Scientist: The target is a Mycobacterium protein containing an RNA polymerase sigma factor 70 region 4 type 2 domain: MKAQGIEALGALFDRAAVSEALDRLEQSHREVFVRAYCLRWTTRRIAADLNITEPVVKCRLHHALHALRRDLDYLLPHRR

The starting binder is a nanobody, numbered sequentially along its chain: EVQLVESGGGLVQAGGSLRLSCVASGIDFESFSMAWYRQPPGNERDWVATIVFSAPVYADSVKGRFTVSRDNAKNTLYLQMNSLEPEDTATYYCWDDKRDIWGQGTLVTVSS

Here is the predicted structure of the unmutated complex.
């Protein structure tokens, strides 16, 4: 799981907007998101670190990305 | 010519506190993500805490005891370490995600 991660969000959106969206995430979702996209850990490593299963990690990442996309989508100046 | 310089390390008794600073020189903080890592004597470098913009995330071993923060106006990343344990003894390093650069480290020794 390699991602463009947080740099991709920062290229598209204002820093304050991204910060607020991250603050609105559920803590469990934010924890997996940061490990995946900022620390670039594999889902297996995240699962071991948080003492949860890999499917749970994947589910939480999915929900985190969906929530961030929803919260930030209306801020795009040239939405198609 | 970008450098990260850690400071604030030292010798402290178990249960004590220290505040580490990491100052960036030659640049403004542009990275969305910055982190603290530590390397205990004879071991690999371990992740401690990350701050993404203003949102902190911690390794389980330091949750509730350590606080990461940043002051972008001062180009400084902080790590407040409370309730220190001998297991926290390590060289602490600051990391900048965008440039993938590390500071030189500051030694923290926690005695029992």
């Amino acid at each position: 799981m390699k991602a463009q991660g947080i740099e991709a969000l920062g290229a598209l959106f204002d820093r304050a907007a991204v910060s607020e969206a991250l603050d609105r995430l559920e803590q469990s979702h934010r924890e997996v998101f940061v490990r995946a996209y900022c620390l670039r850990w594999t889902t297996r490593r995240i699962a071991a670190d948080l003492n949860i299963t890999e499917p749970v990690v994947k589910c939480r990442l999915h929900h985190a990305l969906h929530a961030l996309r929803r919260d930030l989508d209306y801020l795009l100046p040239h939405r198609r | 010519e970008v450098q990260l310089v850690e400071s604030g390390g030292g010798l402290v008794q178990a249960g004590g506190s220290l505040r580490l600073s990491c100052v960036a020189s030659g640049i403004d903080f542009e990275s969305f993500s910055m982190a603290w890592y530590r390397q205990p004597p004879g071991n690999e470098r371990d992740w401690v805490a990350t701050i993404v913009f203003s949102a902190p995330v911690y390794a389980d071993s330091v949750k509730g005891r350590f606080t990461v923060s940043r002051d972008n106006a001062k180009n400084t990343l902080y790590l407040q370490m409370n309730s220190l344990e001998p297991e926290d003894t390590a060289t602490y390093y600051c990391w900048d995600d965008k440039r993938d650069i590390w500071g030189q480290g500051t030694l923290v020794t926690v005695s029992s």

What does the site look like?

Colleague: It is mostly helical. The binder's F32 and F53 lie against the target stretch from I6 to S19, while its W47, T50 and V52 cover a largely hydrophobic patch that includes target V34, C38 and L39. Binder K63 and D97 form salt bridges with target E31 and R40. All structures and binding effects here are computed, with no experimental test behind them.

Scientist: How would you classify S31E, in CDR1?

Colleague: As affinity-reducing, by prediction. The serine only grazes target R15, and although glutamate might seem a natural partner for arginine, the mutant has no reliable modelled placement. Contacts cannot explain the loss.

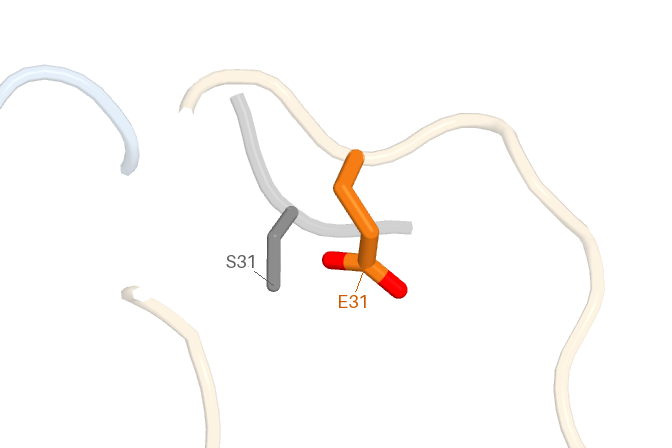
Close-up of S31E, with the old side chain gray and the new one orange; target residues, blue in other close-ups, are too distant to draw. Only one of the repeated predictions is pictured each time, with dashes for its possible hydrogen bonds; some don't hold up in repeat predictions, and the text doesn't count them.

Scientist: What consequence do F32N and V57I have together?

Colleague: Essentially none; predicted binding is about the same. In CDR1, the phenylalanine's packing against target I6, E7, G10 and R15 gives way to asparagine hydrogen bonds with E7 and R15, which may compensate. In CDR2, position 57 keeps target V34 but loses R30 and E31. The starting design remains the current lead.

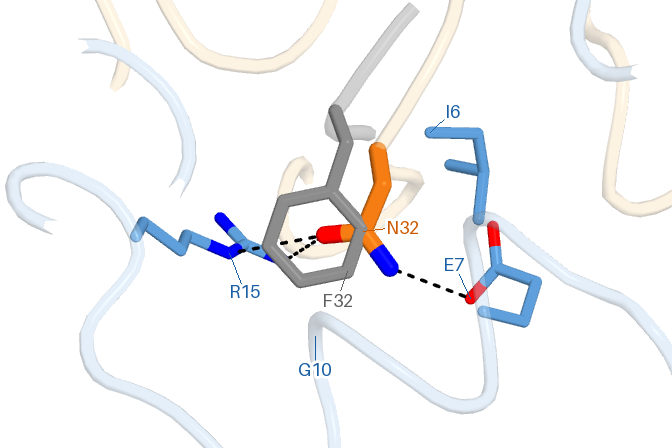
F32N beside target I6, E7, G10 and R15.

Scientist: What happens if we go with S31R?

Colleague: Predicted binding gets weaker. The light touch on target R15 again gives way to an uncertain placement. Since both charges fare poorly, the problem may be size.

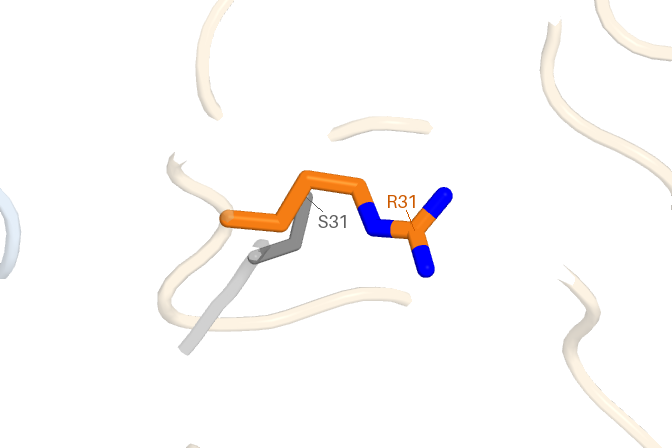
S31R, with no target residue near enough to draw.

Scientist: Summarise the effect of F32Y with S54L.

Colleague: Roughly unaltered binding in the model, so neither is kept. Tyrosine covers the same target residues as phenylalanine, as a similar ring might. Leucine in CDR2 gives up the hydrogen bond to target S19, perhaps offset by new ones from binder S33 and Y37 to the target's C38 backbone and W41.

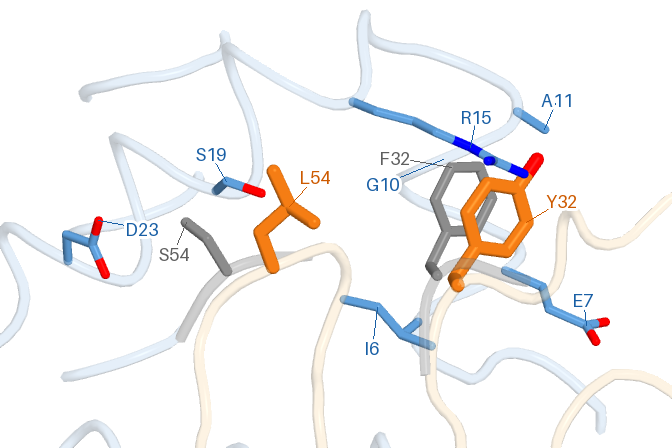
F32Y and S54L, with target residues including I6, E7, R15 and S19.

Scientist: Which class does S33M with S54M fall into?

Colleague: Strongly affinity-reducing, as computed. The serines rest against target C38 and hydrogen-bond to S19, respectively, whereas the mutant cannot be placed with confidence. Long methionines may crowd the interface, but either could be responsible.

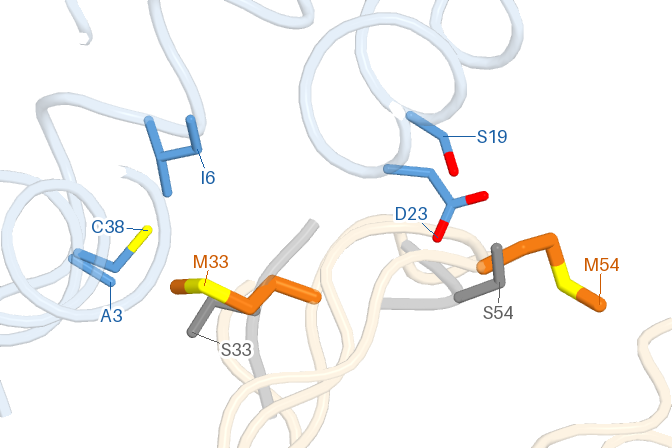
S33M and S54M, with target A3, I6, S19, D23 and C38.

Scientist: What does F53I do to binding?

Colleague: Predicted binding becomes stronger, and this mutant is now the current lead. The CDR2 isoleucine touches target R15, V18 and S19 just as phenylalanine does, and binder F32 now reaches V18 too. A compact, branched side chain may let both settle better against the helix.

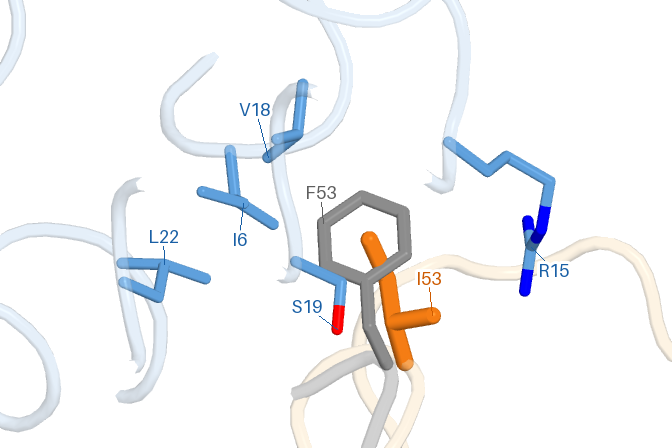
F53I among target I6, R15, V18, S19 and L22.

Scientist: And if we add F32L and S33L?

Colleague: Binding is expected to get much weaker. In the current lead, F32 spans the target from I6 to V18 and S33 sits against target C38; with the leucines, no dependable arrangement emerges. Losing the ring, adding bulk at 33, or both could matter.

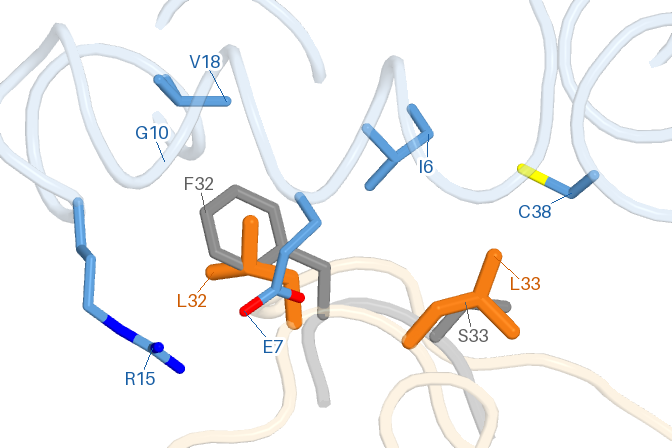
F32L and S33L, with target I6, E7, G10, R15, V18 and C38.

Scientist: Sum up T50I with D97G.

Colleague: Greatly enhanced binding, by prediction, and both carry forward. In CDR2, threonine touches only target V34, while isoleucine reaches V34, C38 and L39, a nonpolar match for that patch. In CDR3, glycine trades the salt bridge to target R40 for a backbone hydrogen bond. Binder S33 also gains a backbone hydrogen bond to target E7. This mutant alone cannot divide the credit.

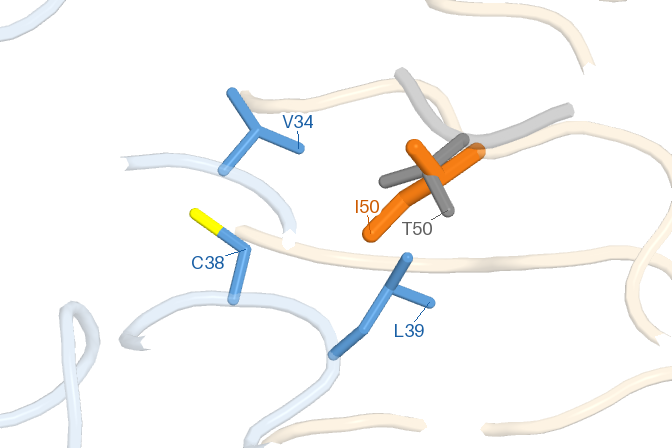
T50I beside target V34, C38 and L39.

Scientist: How would you class Y58F with G97R?

Colleague: As sharply affinity-reducing in the model. Either ring at CDR2 position 58 merely brushes target R35. Arginine adds many contacts, including a salt bridge to target E7, but brings positive charge close to target R40. Meanwhile, binder E30 and F32 lose their backbone hydrogen bonds to target R15 and E7. Repulsion and a displaced CDR1 may outweigh the gains.

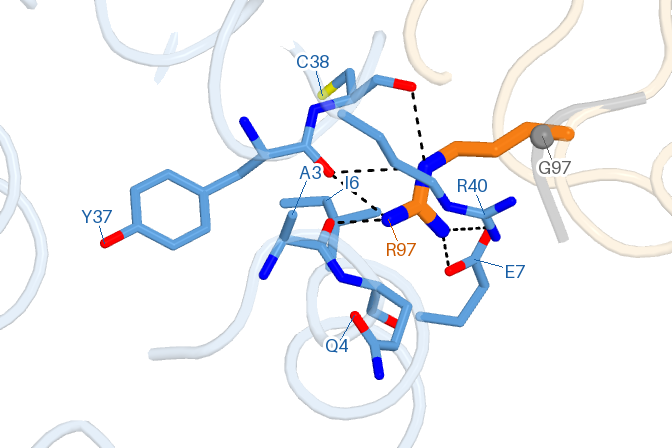
G97R, with target residues including I6, E7, Y37, C38 and R40.

Scientist: What follows from S31P with I50D?

Colleague: Predicted binding becomes far weaker, with no trustworthy placement. Aspartate puts a charge where isoleucine meets target V34, C38 and L39, which is probably costly. Proline replaces a serine that skims target E7 and R15, and could also distort CDR1.

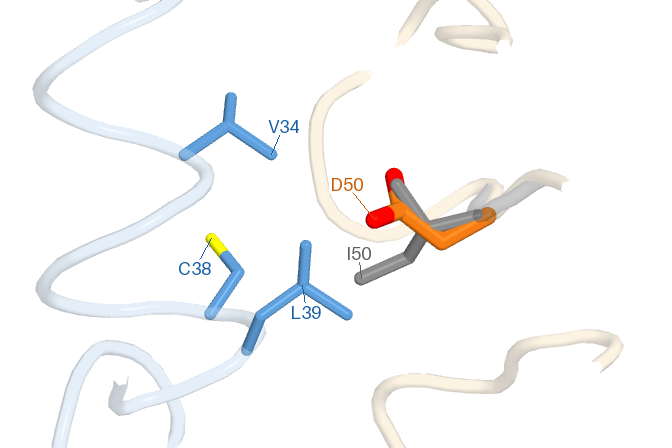
I50D laid onto the earlier design's pose, beside target V34, C38 and L39.

Scientist: What happens with F32V and G97D?

Colleague: Modelled binding gets weaker. Valine retains target I6 and E7 but loses the ring's contacts with L9, G10, R15 and V18. Aspartate restores the salt bridge to target R40, yet sits near the negative E7. Either the lost packing or that repulsion could account for it.

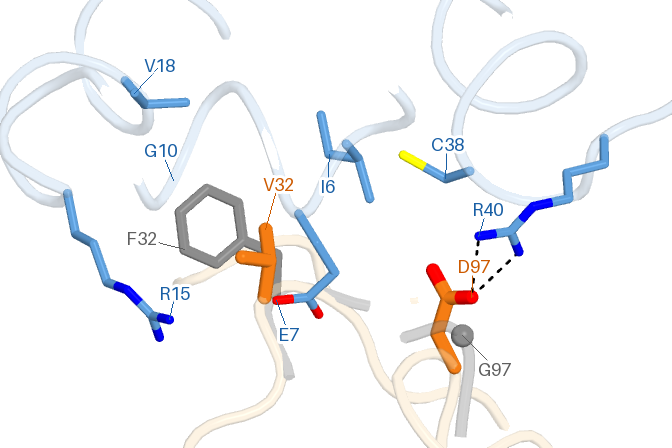
F32V and G97D, with target residues including I6, E7, R15, V18 and R40.

Scientist: Summarise E30D with A55T.

Colleague: Enhanced binding is predicted, making this the current lead. In CDR1, aspartate keeps the backbone hydrogen bond to target R15. In CDR2, alanine hardly reaches target D23, whereas threonine's hydroxyl hydrogen-bonds to it. The salt bridge from binder K63 to target E31, absent in the previous lead, also returns. The new hydrogen bond is a plausible contributor, though A55T is not isolated.

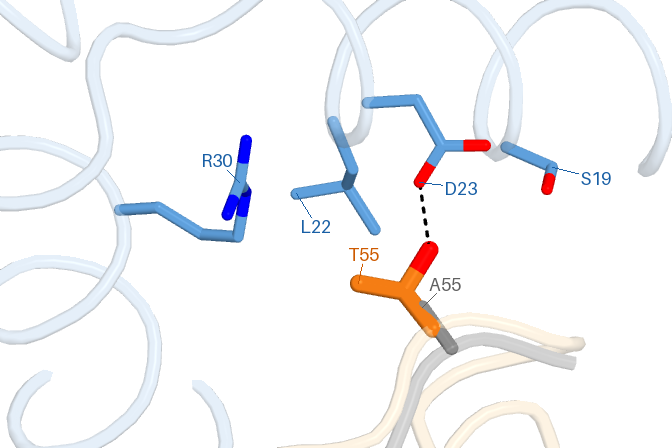
A55T near target S19, L22, D23 and R30.

Scientist: How does S33N with K98R classify?

Colleague: Affinity-reducing, according to the prediction. Asparagine keeps the backbone bond to target E7 and adds packing and a hydrogen bond at C38, while CDR3 position 98 leans on E7 either way. Binder F32 loses target L9, but the contacts offer no clear explanation.

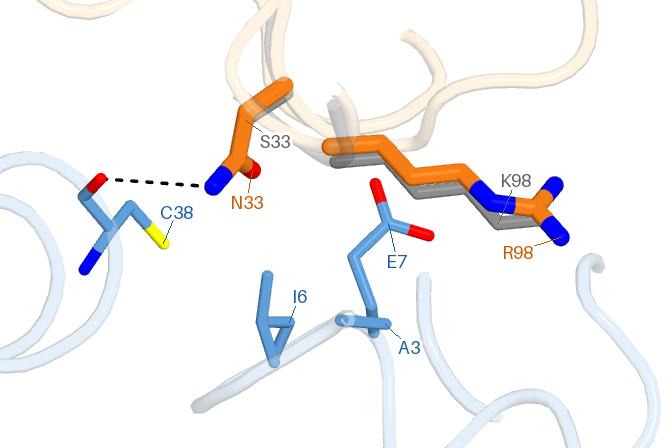
S33N and K98R, with target A3, I6, E7 and C38.

Scientist: What consequence do D30E and I53F have?

Colleague: Computed binding becomes weaker. Position 30 holds its backbone bond to target R15, but phenylalanine touches A16 in place of V18, and binder F32 loses target L9. That agrees with the earlier preference for isoleucine at 53, although D30E may contribute.

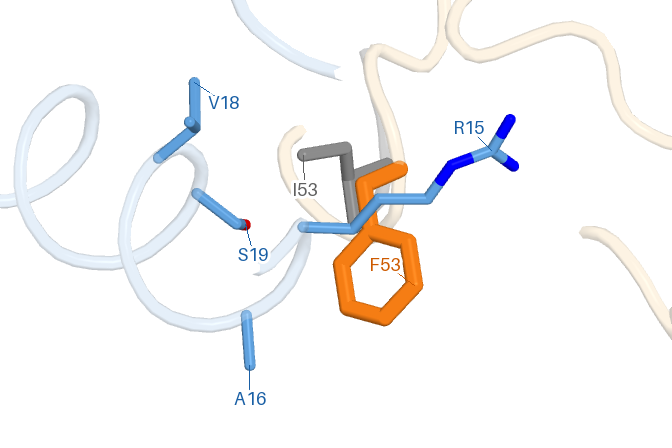
I53F beside target R15, A16, V18 and S19.

Scientist: What if we go with S54P and V57I?

Colleague: Binding is predicted to weaken. Proline removes the hydrogen bond to target S19 and may constrain CDR2, while isoleucine touches target V34 just as valine does. The earlier S54L mutant loses that bond with little net change, so its loss alone is an incomplete explanation.

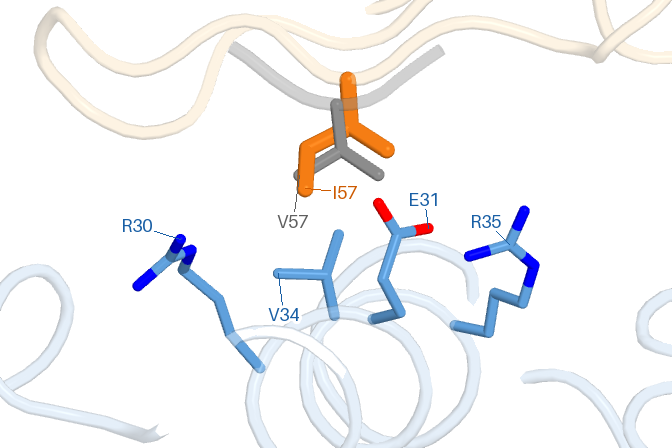
V57I near target R30, E31, V34 and R35.

Scientist: Sum up V52T with Y58E.

Colleague: Reduced binding, as modelled. Threonine in CDR2 keeps target L22 and C38 but exchanges V34 for I6, and its hydroxyl may suit these nonpolar surroundings poorly. Glutamate loses the tyrosine's faint contact with target R35 and forms no steady salt bridge. Their effects cannot be separated.

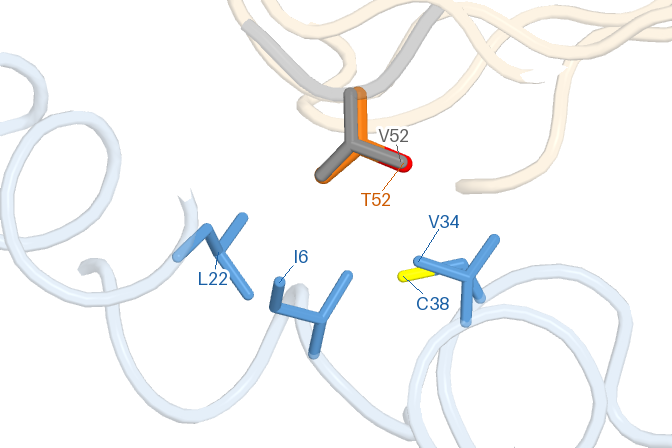
V52T among target I6, L22, V34 and C38.

Scientist: Which design is best overall?

Colleague: The one carrying E30D, T50I, F53I, A55T and D97G. It has a confidently modelled interface and is predicted to bind far better than the start: EVQLVESGGGLVQAGGSLRLSCVASGIDFDSFSMAWYRQPPGNERDWVAIIVISTPVYADSVKGRFTVSRDNAKNTLYLQMNSLEPEDTATYYCWDGKRDIWGQGTLVTVSS

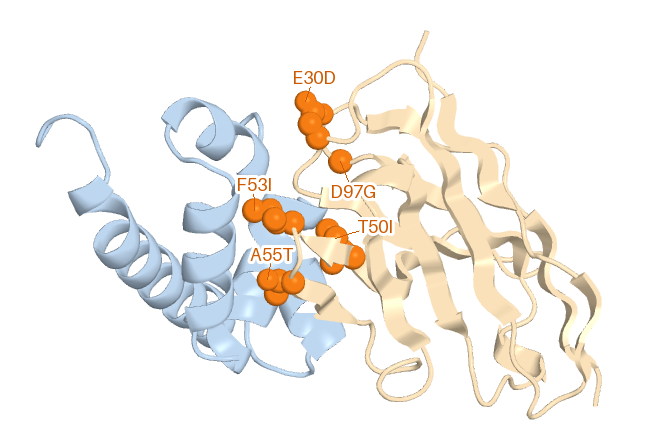
The final complex, with the target pale blue, the binder pale orange and side chains that differ from the start as orange spheres.

Scientist: So what does this target want from a binder?

Colleague: The predictions favor compact hydrophobic side chains in CDR2: I50 and V52 on the target patch of L22, V34, C38 and L39, and I53 against target V18. Framework W47 covers target R35, L39 and W41. An aromatic ring at binder position 32 gives broad contact from target I6 to V18, though a mutant with a hydrogen-bonding asparagine there holds level.

Around that core, they favor small residues making hydrogen bonds: S54 and T55 to target S19 and D23, and the backbones of D30, S33 and G97 to target R15, E7 and R40. They disfavor long charged residues at binder position 31. Paired mutations also suggest, less firmly, avoiding bulk at 33, aliphatic replacements at 32, charge at 50, polarity at 52, proline at 54 and arginine at 97, even where the substitution adds contacts.